The target was a bacterial protein of the GYD domain superfamily.

Target sequence: MPHYLMLTKLTERGRKTVRDHPERVEEVNREVERMVQGVKVLQQWFLLGPYDFATIILAPDNWSASFIAMEMGSRGTVETITMPAMRMEDFTTFMRAEDKAAHIREHNPHLALDMPG

Starting binder sequence: SEVVNKAFGGSYSPRAIRRGLKFMLKKAEAAGDREMARLLEKALREEATPEEAREIFRYFKRLQQ

Predicted structure:
């Protein structure tokens, strides 16, 4: 299942909510997991800088991740940026496979287009 | 609604769909898109056809760009 990185900035209303009710952060995470079947909040960190939270989410596709972001933003407590993400180990594995495929094509140009069907 | 949920892929809670429709309605009204606003209101009344629900999903996709 794809991973997504969500960067969250609290609005003024959101900061007041978290100050007064810090448990709302975890409650919202459980609400997110209930929005779409199979969604999980894997990790969440508090940040120093222009964003306040980084959240790693599993979601089925880009549209479900985008829907979650839209619904959260509609609450008036947060503004979010959401991007597809990949664990570094998965990225490294992919890059090694691409290097092997490119090497094979480079040294075997006659065989590169021999595909069934 | 179940019709709209199916157009979005079928994985959503009914509550999430309703909240999403309400937000999209506010966006359509703010943009002066009266035809989409009427369609979204129809969906909130549980009256959208499957074709209309697919049009709502296409509108959702446009909002993400």

All structures here were predicted, and every judgment of binding was computed from their interfaces rather than measured.

## Round 1: Phe60Ile

Phe60, in the binder's fourth helix, lay against the target's Trp63, Ser66, Phe67 and Met70. With isoleucine there, the variant came out far behind the starting design in the prediction. It had no reliable bound position, possibly because a short, branched side chain could not cover the surface that the flat ring had spanned.

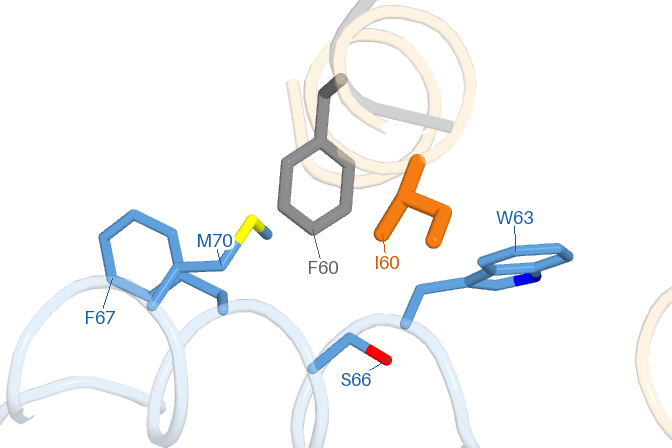
Phe60Ile is shown with the old side chain in gray, the new one in orange, and target Trp63, Ser66, Phe67 and Met70 in blue. These views use one predicted model apiece and draw its polar contacts as dashes; only those that persist from model to model count as bonds in the text.

## Round 2: Tyr12Gln

The binder's loop residue Tyr12 rested on target Val36, Ser64 and Phe67. Glutamine was predicted to diminish binding sharply, and the binder's placement became uncertain. Glutamine has a polar tip but no ring, so it probably offered too little surface to the nonpolar valine and phenylalanine.

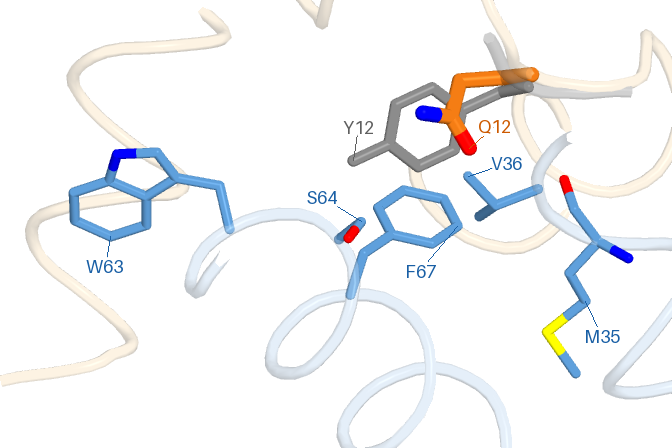
Tyr12Gln is overlaid on the earlier design's pose, near target Val36, Ser64 and Phe67.

## Round 3: Ile17Leu

Ile17, in the binder's second helix, only grazed target Phe67. The modelled interaction got stronger with leucine, and the substitution was carried forward. Leu17 packed against the Phe67 ring. Leucine branches one carbon farther from the backbone than isoleucine, which likely brought the same nonpolar bulk within better reach.

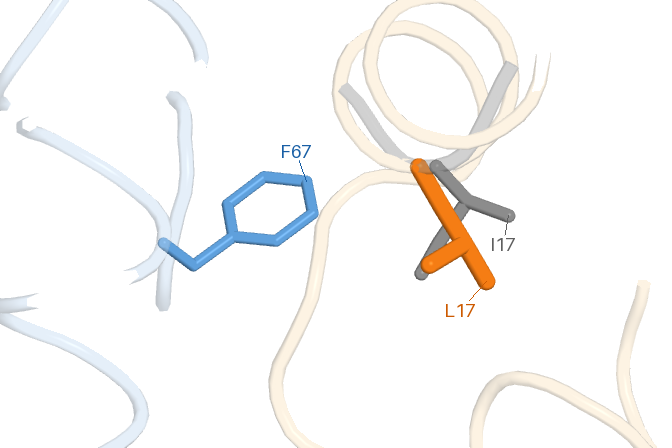
Ile17Leu is shown beside target Phe67.

## Round 4: Gly20Ile

Gly20, also in the binder's second helix, made faint contact with target Phe67 and Met70. Predicted affinity with isoleucine was far lower than for the best design so far, and no dependable complex emerged. Glycine may let the helix approach the target closely, leaving little room for a side chain.

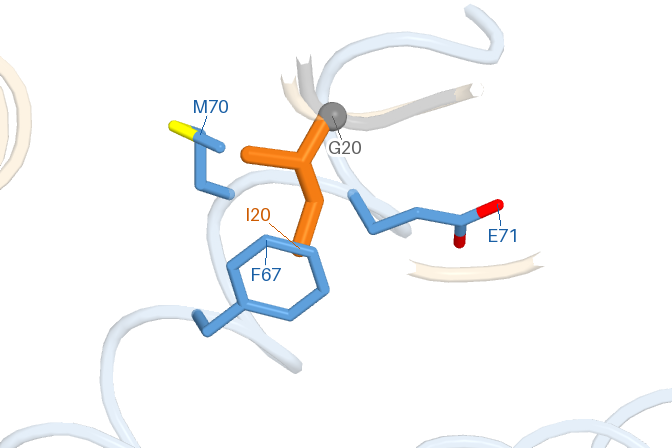
Gly20Ile is placed on the earlier design's pose, with target Phe67, Met70 and Glu71.

## Round 5: Ser11Arg/Phe23Tyr

In the binder's loop, Ser11 touched target Gln37 and shared a backbone-to-backbone hydrogen bond with it. In its second helix, Phe23 lay on target Met70 and Ser74. The pair came out ahead in the prediction, and both joined Leu17 in the best design so far.

Arg11 kept the backbone bond and now packed against target Pro60, while Tyr23 retained the old ring's partners. Arginine's long hydrocarbon stem may have supplied useful packing, but neither substitution was tested alone.

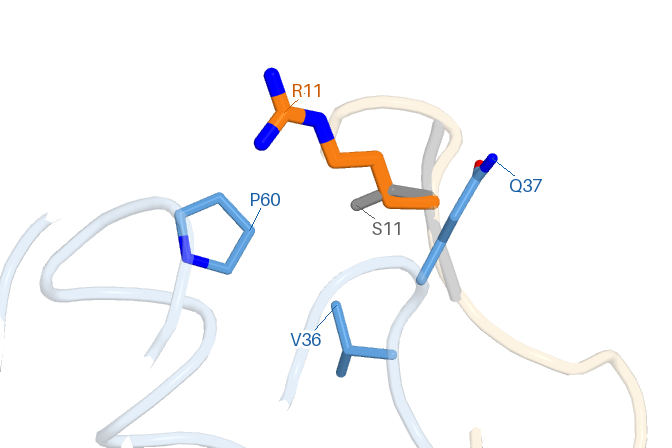
Ser11Arg is shown with target Val36, Gln37 and Pro60.

## Round 6: Arg11Leu/Ala16Val

Binder Arg11 bonded to the target's Gln37 backbone and leaned on its Pro60, while Ala16, in the binder's second helix, touched target Met35. The modelled interaction got much weaker, with no settled binding mode. Valine may have crowded the methionine, or leucine may have suited the loop poorly; the two effects could not be separated.

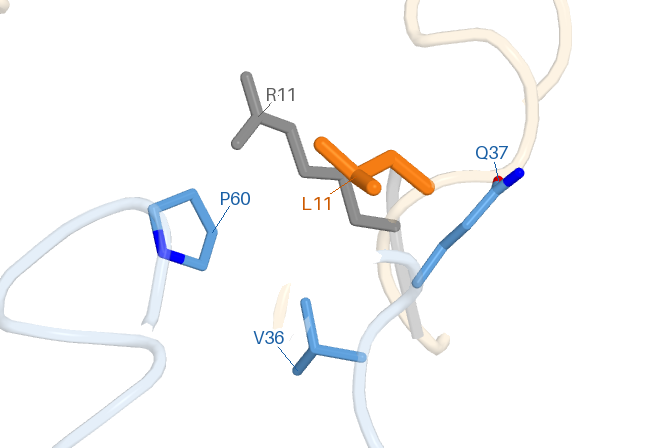
Arg11Leu appears near target Val36, Gln37 and Pro60.

## Round 7: Glu29Arg

Glu29, farther along the binder's second helix, had no consistent contact with the target. Reversing its charge left predicted affinity about the same, and glutamate was retained. Arginine found no steady partner either, suggesting that charge mattered little at this position.

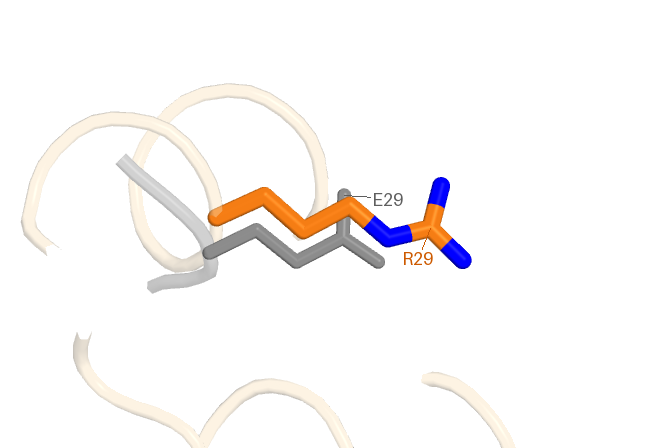
Glu29Arg is shown with no target residue close enough to draw.

## Round 8: Ala16Trp/Arg19Lys

Binder Ala16 sat against target Met35. One helical turn later, binder Arg19 formed a salt bridge with target Glu71, close to the target's similarly charged Arg75. The two substitutions were predicted to diminish binding greatly, and the binder could not be placed reliably. Tryptophan's bulk was a plausible cause, although the shorter lysine might also have reached Glu71 less well.

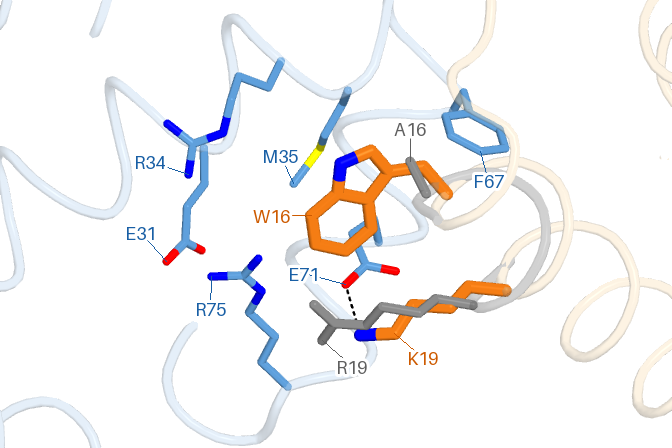
Ala16Trp/Arg19Lys is shown among target Arg34, Met35, Phe67, Glu71 and Arg75.

## Round 9: Tyr12Phe

This substitution removed only the hydroxyl from binder Tyr12, which contacted target Val36, Ser64 and Phe67. The variant came out far behind in the prediction. Phe12 still met Val36 and Phe67 but lost Ser64. The ring alone therefore seemed insufficient, perhaps because the hydroxyl gave the target's serine a suitably polar neighbor.

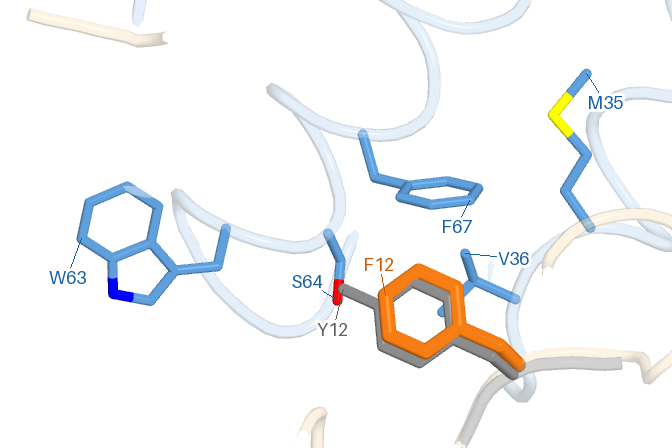
Tyr12Phe is shown with target Val36, Ser64 and Phe67.

## Round 10: Tyr12Ser/Gln64Phe

Binder Tyr12, lying on target Val36, Ser64 and Phe67, was changed along with binder Gln64, which reached target Trp63 and Ser66 from the fourth helix. Predicted affinity was much lower, and the bound arrangement was uncertain. Given the earlier single substitutions, losing tyrosine could have been enough, so the effect of Phe64 remained unknown.

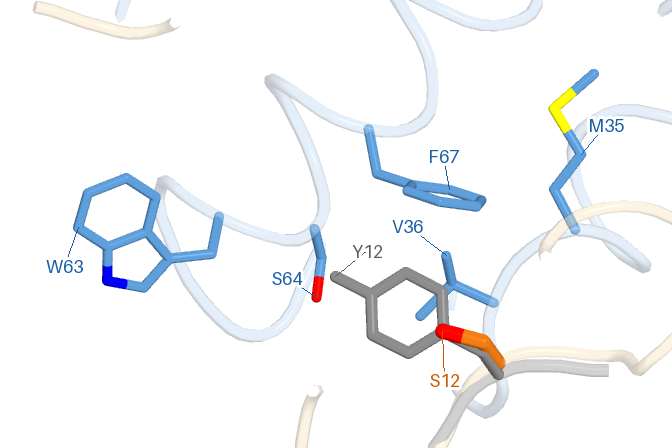
Tyr12Ser appears beside target Val36, Ser64 and Phe67.

## Round 11: Tyr23Phe/Phe57Glu

Binder Tyr23 covered target Met70 and Ser74, and Phe57, in the binder's fourth helix, met target Trp63. The modelled interaction got far weaker, leaving no trustworthy complex. Earlier designs had accommodated Phe23, so the likelier cause was placing a charged glutamate where an aromatic ring had lain against tryptophan.

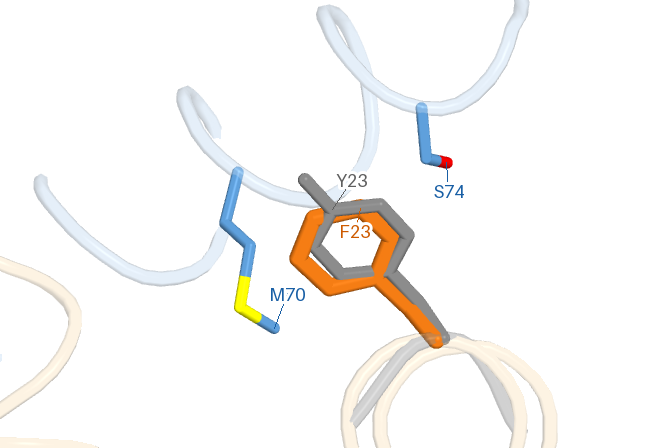
Tyr23Phe is overlaid on the earlier design's pose, next to target Met70 and Ser74.

## Round 12: Lys26Arg/Gln64His

Lys26, in the binder's second helix, had no steady target partner, while binder Gln64 touched target Trp63 and Ser66. This variant came out behind in the prediction. Arg26 just brushed target Ser74, and His64 kept Ser66 but exchanged Trp63 for target Met70. Losing the tryptophan contact may have outweighed the additions, though neither substitution was isolated.

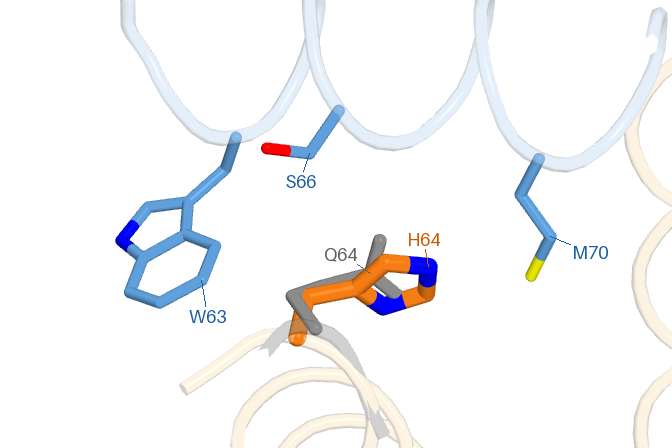
Gln64His is shown with target Trp63, Ser66 and Met70.

## Round 13: Arg19Asp

Binder Arg19 paired with target Glu71 while lying near target Arg75. Aspartate was predicted to diminish binding severely. It touched Glu71, putting two negative charges together in place of the salt bridge, and binder Tyr12 also lost its contact with target Ser64. The charge preference here seemed to be set by Glu71 more than by Arg75.

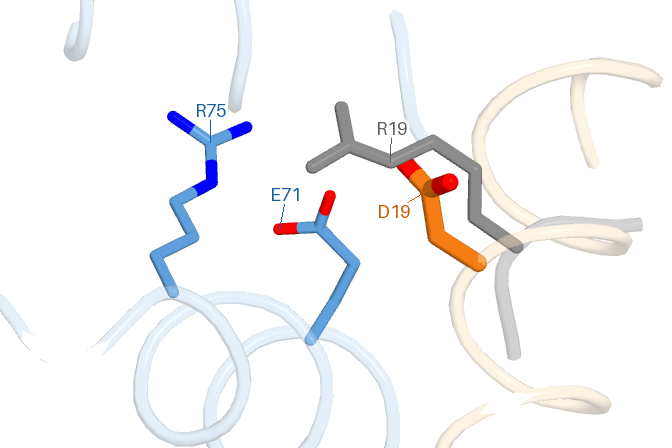
Arg19Asp is shown near target Glu71 and Arg75.

## Round 14: Gly20Met

Methionine replaced binder Gly20, which scarcely reached target Phe67 and Met70. Predicted affinity was lower, and glycine stayed.

Met20 packed against target Phe67, Met70 and Glu71. Elsewhere on the binder, Ala16 gained contact with Phe67 and Leu63 with Met70, but Met24 lost Met70. Flexible methionine was apparently easier to accommodate than isoleucine, yet making room for it may have disturbed a better fit despite the added contacts.

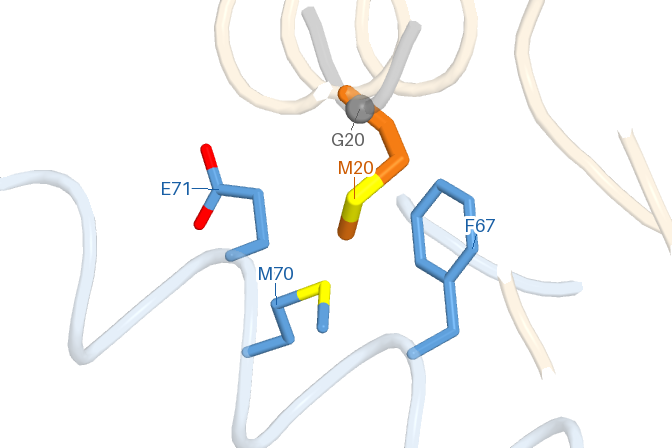
Gly20Met appears with target Phe67, Met70 and Glu71.

## Round 15: Arg58Glu

Arg58, in the binder's fourth helix, made no lasting contact with the target. Glutamate was predicted to boost binding and became part of the best design so far. Glu58 had no steady target partner either, so the contacts did not explain the gain. One possibility is that it steadied the helix by pairing with the binder's nearby Arg54, Lys61 or Arg62.

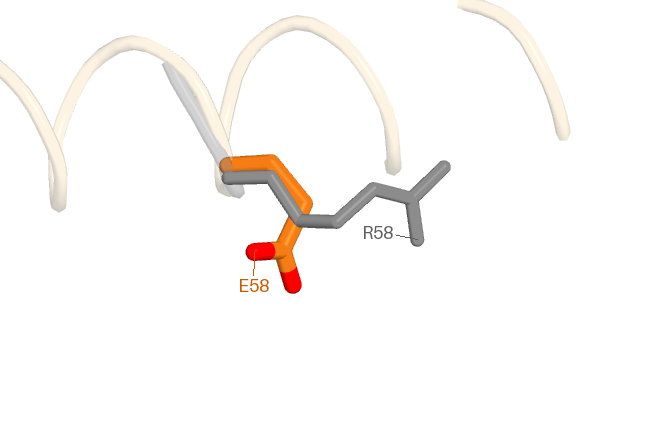
Arg58Glu is shown with no target residue within drawing distance.

## Round 16: Ala16Leu/Arg19Ala

Binder Ala16 touched target Met35, and binder Arg19 held the salt bridge to target Glu71. With both replaced, the modelled interaction got much weaker, and no clear binding position remained. Leucine added bulk at a probably tight site, while alanine removed the positive charge. Either could have been responsible.

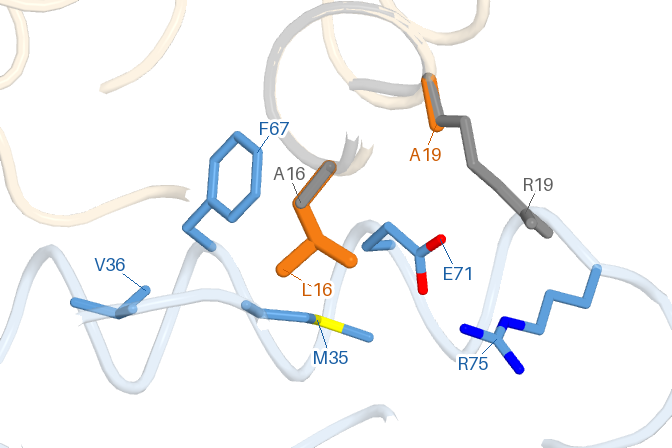
Ala16Leu/Arg19Ala is laid onto the earlier design's pose, with target Met35, Phe67, Glu71 and Arg75.

## Round 17: Arg11Tyr/Gly20Pro

Binder Arg11 engaged target Gln37 and Pro60, and binder Gly20 lightly touched target Phe67 and Met70. The pair came out far behind in the prediction, without a reliable placement. Proline lacks the backbone amide hydrogen needed within a helix and may have distorted this one, although Tyr11 could also have contributed.

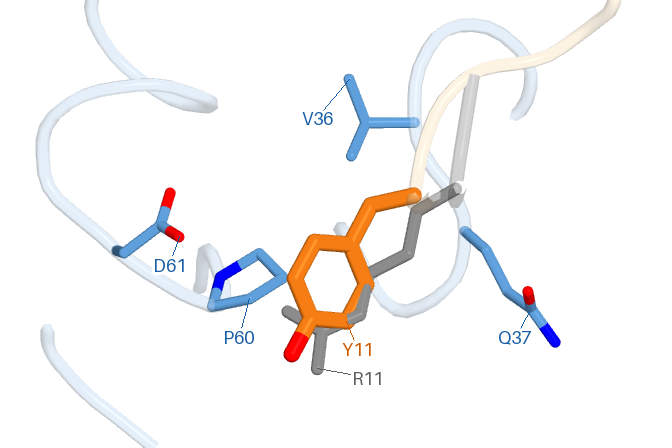
Arg11Tyr is shown near target Val36, Gln37, Pro60 and Asp61.

## Round 18: Tyr12Ala

Binder Tyr12, which spanned target Val36, Ser64 and Phe67, was trimmed to alanine. Predicted affinity was far lower, and the complex was poorly defined. A methyl group presumably could replace neither the ring's packing nor the hydroxyl's reach, in keeping with the other substitutions here.

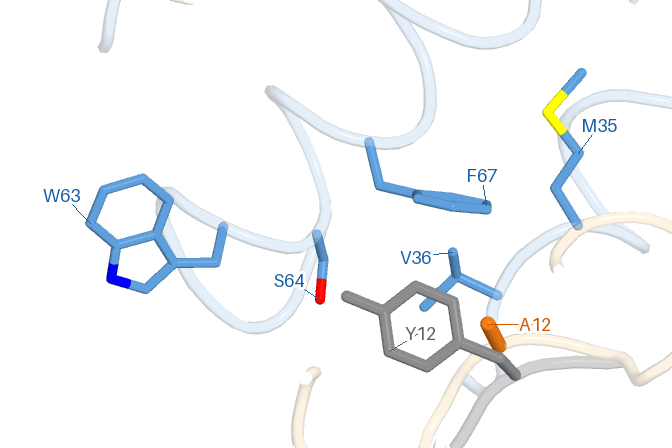
Tyr12Ala is shown beside target Val36, Ser64 and Phe67.

## Round 19: Phe57Tyr/Phe60Tyr

Both binder phenylalanines lay against target Trp63, with Phe60 also meeting target Ser66, Phe67 and Met70. Adding a hydroxyl to each was predicted to diminish binding greatly, and neither change was kept. No convincing bound arrangement emerged. A hydroxyl buried without room or a hydrogen-bond partner is costly, which may have applied at either position.

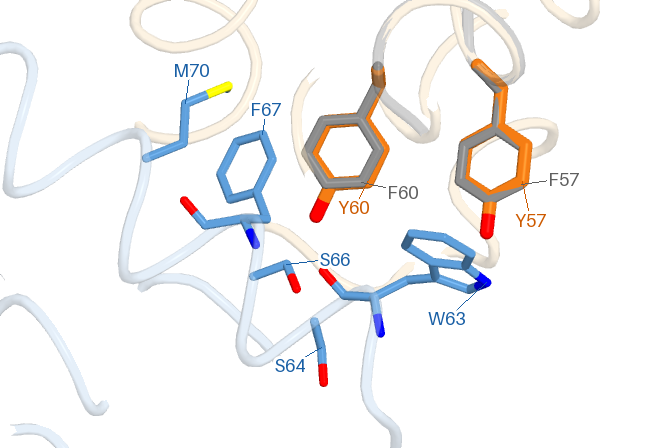
Phe57Tyr/Phe60Tyr is overlaid on the earlier design's pose, with target Trp63, Ser66, Phe67 and Met70.

## The best design overall

The best design carried Ser11Arg/Ile17Leu/Phe23Tyr/Arg58Glu. It came out far ahead of the starting design in the prediction, and its interface was modelled with confidence.

Final binder sequence: SEVVNKAFGGRYSPRALRRGLKYMLKKAEAAGDREMARLLEKALREEATPEEAREIFEYFKRLQQ

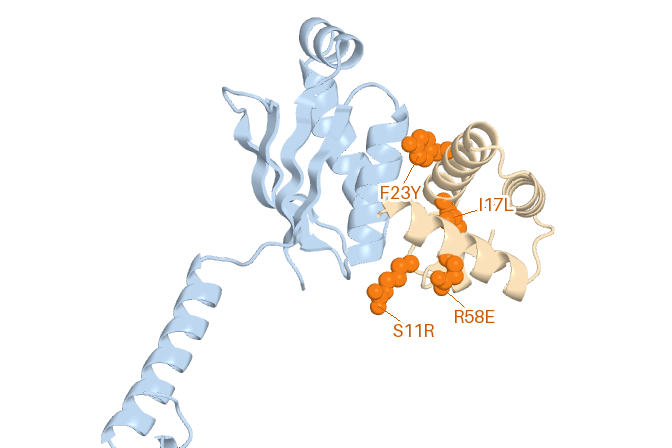
The whole final complex is shown with the target in pale blue, the binder in pale orange, and side chains that differ from the start as orange spheres.

## What the predictions favor

The predictions favor aromatic and nonpolar packing over the target's helical Trp63, Phe67 and Met70. On the binder, Phe60 reached all three. Phe57, Lys61 and Gln64 also met Trp63; Phe8, Tyr12 and Leu17 met Phe67; and Tyr23 and Met24 met Met70. Single substitutions supported phenylalanine over isoleucine at binder position 60, leucine over isoleucine at 17, and tyrosine, with both ring and hydroxyl, at 12. Phe8, Met24 and Lys61 were never varied.

Around this patch, the favored binder keeps its loop backbone at positions 11 and 13 bonded to target Gln37 and Met35, and its Arg19 paired with target Glu71. Binder Arg11 and Tyr23 were favored as a pair, and Glu58 helped without a steady target contact.

The binder's second helix appears to need small residues where it approaches the target: glycine at 20 and probably alanine at 16, which was changed only in pairs. The predictions argue against bulk at those sites, a negative charge at 19 and, on evidence from paired substitutions, added polarity at 57 and 60.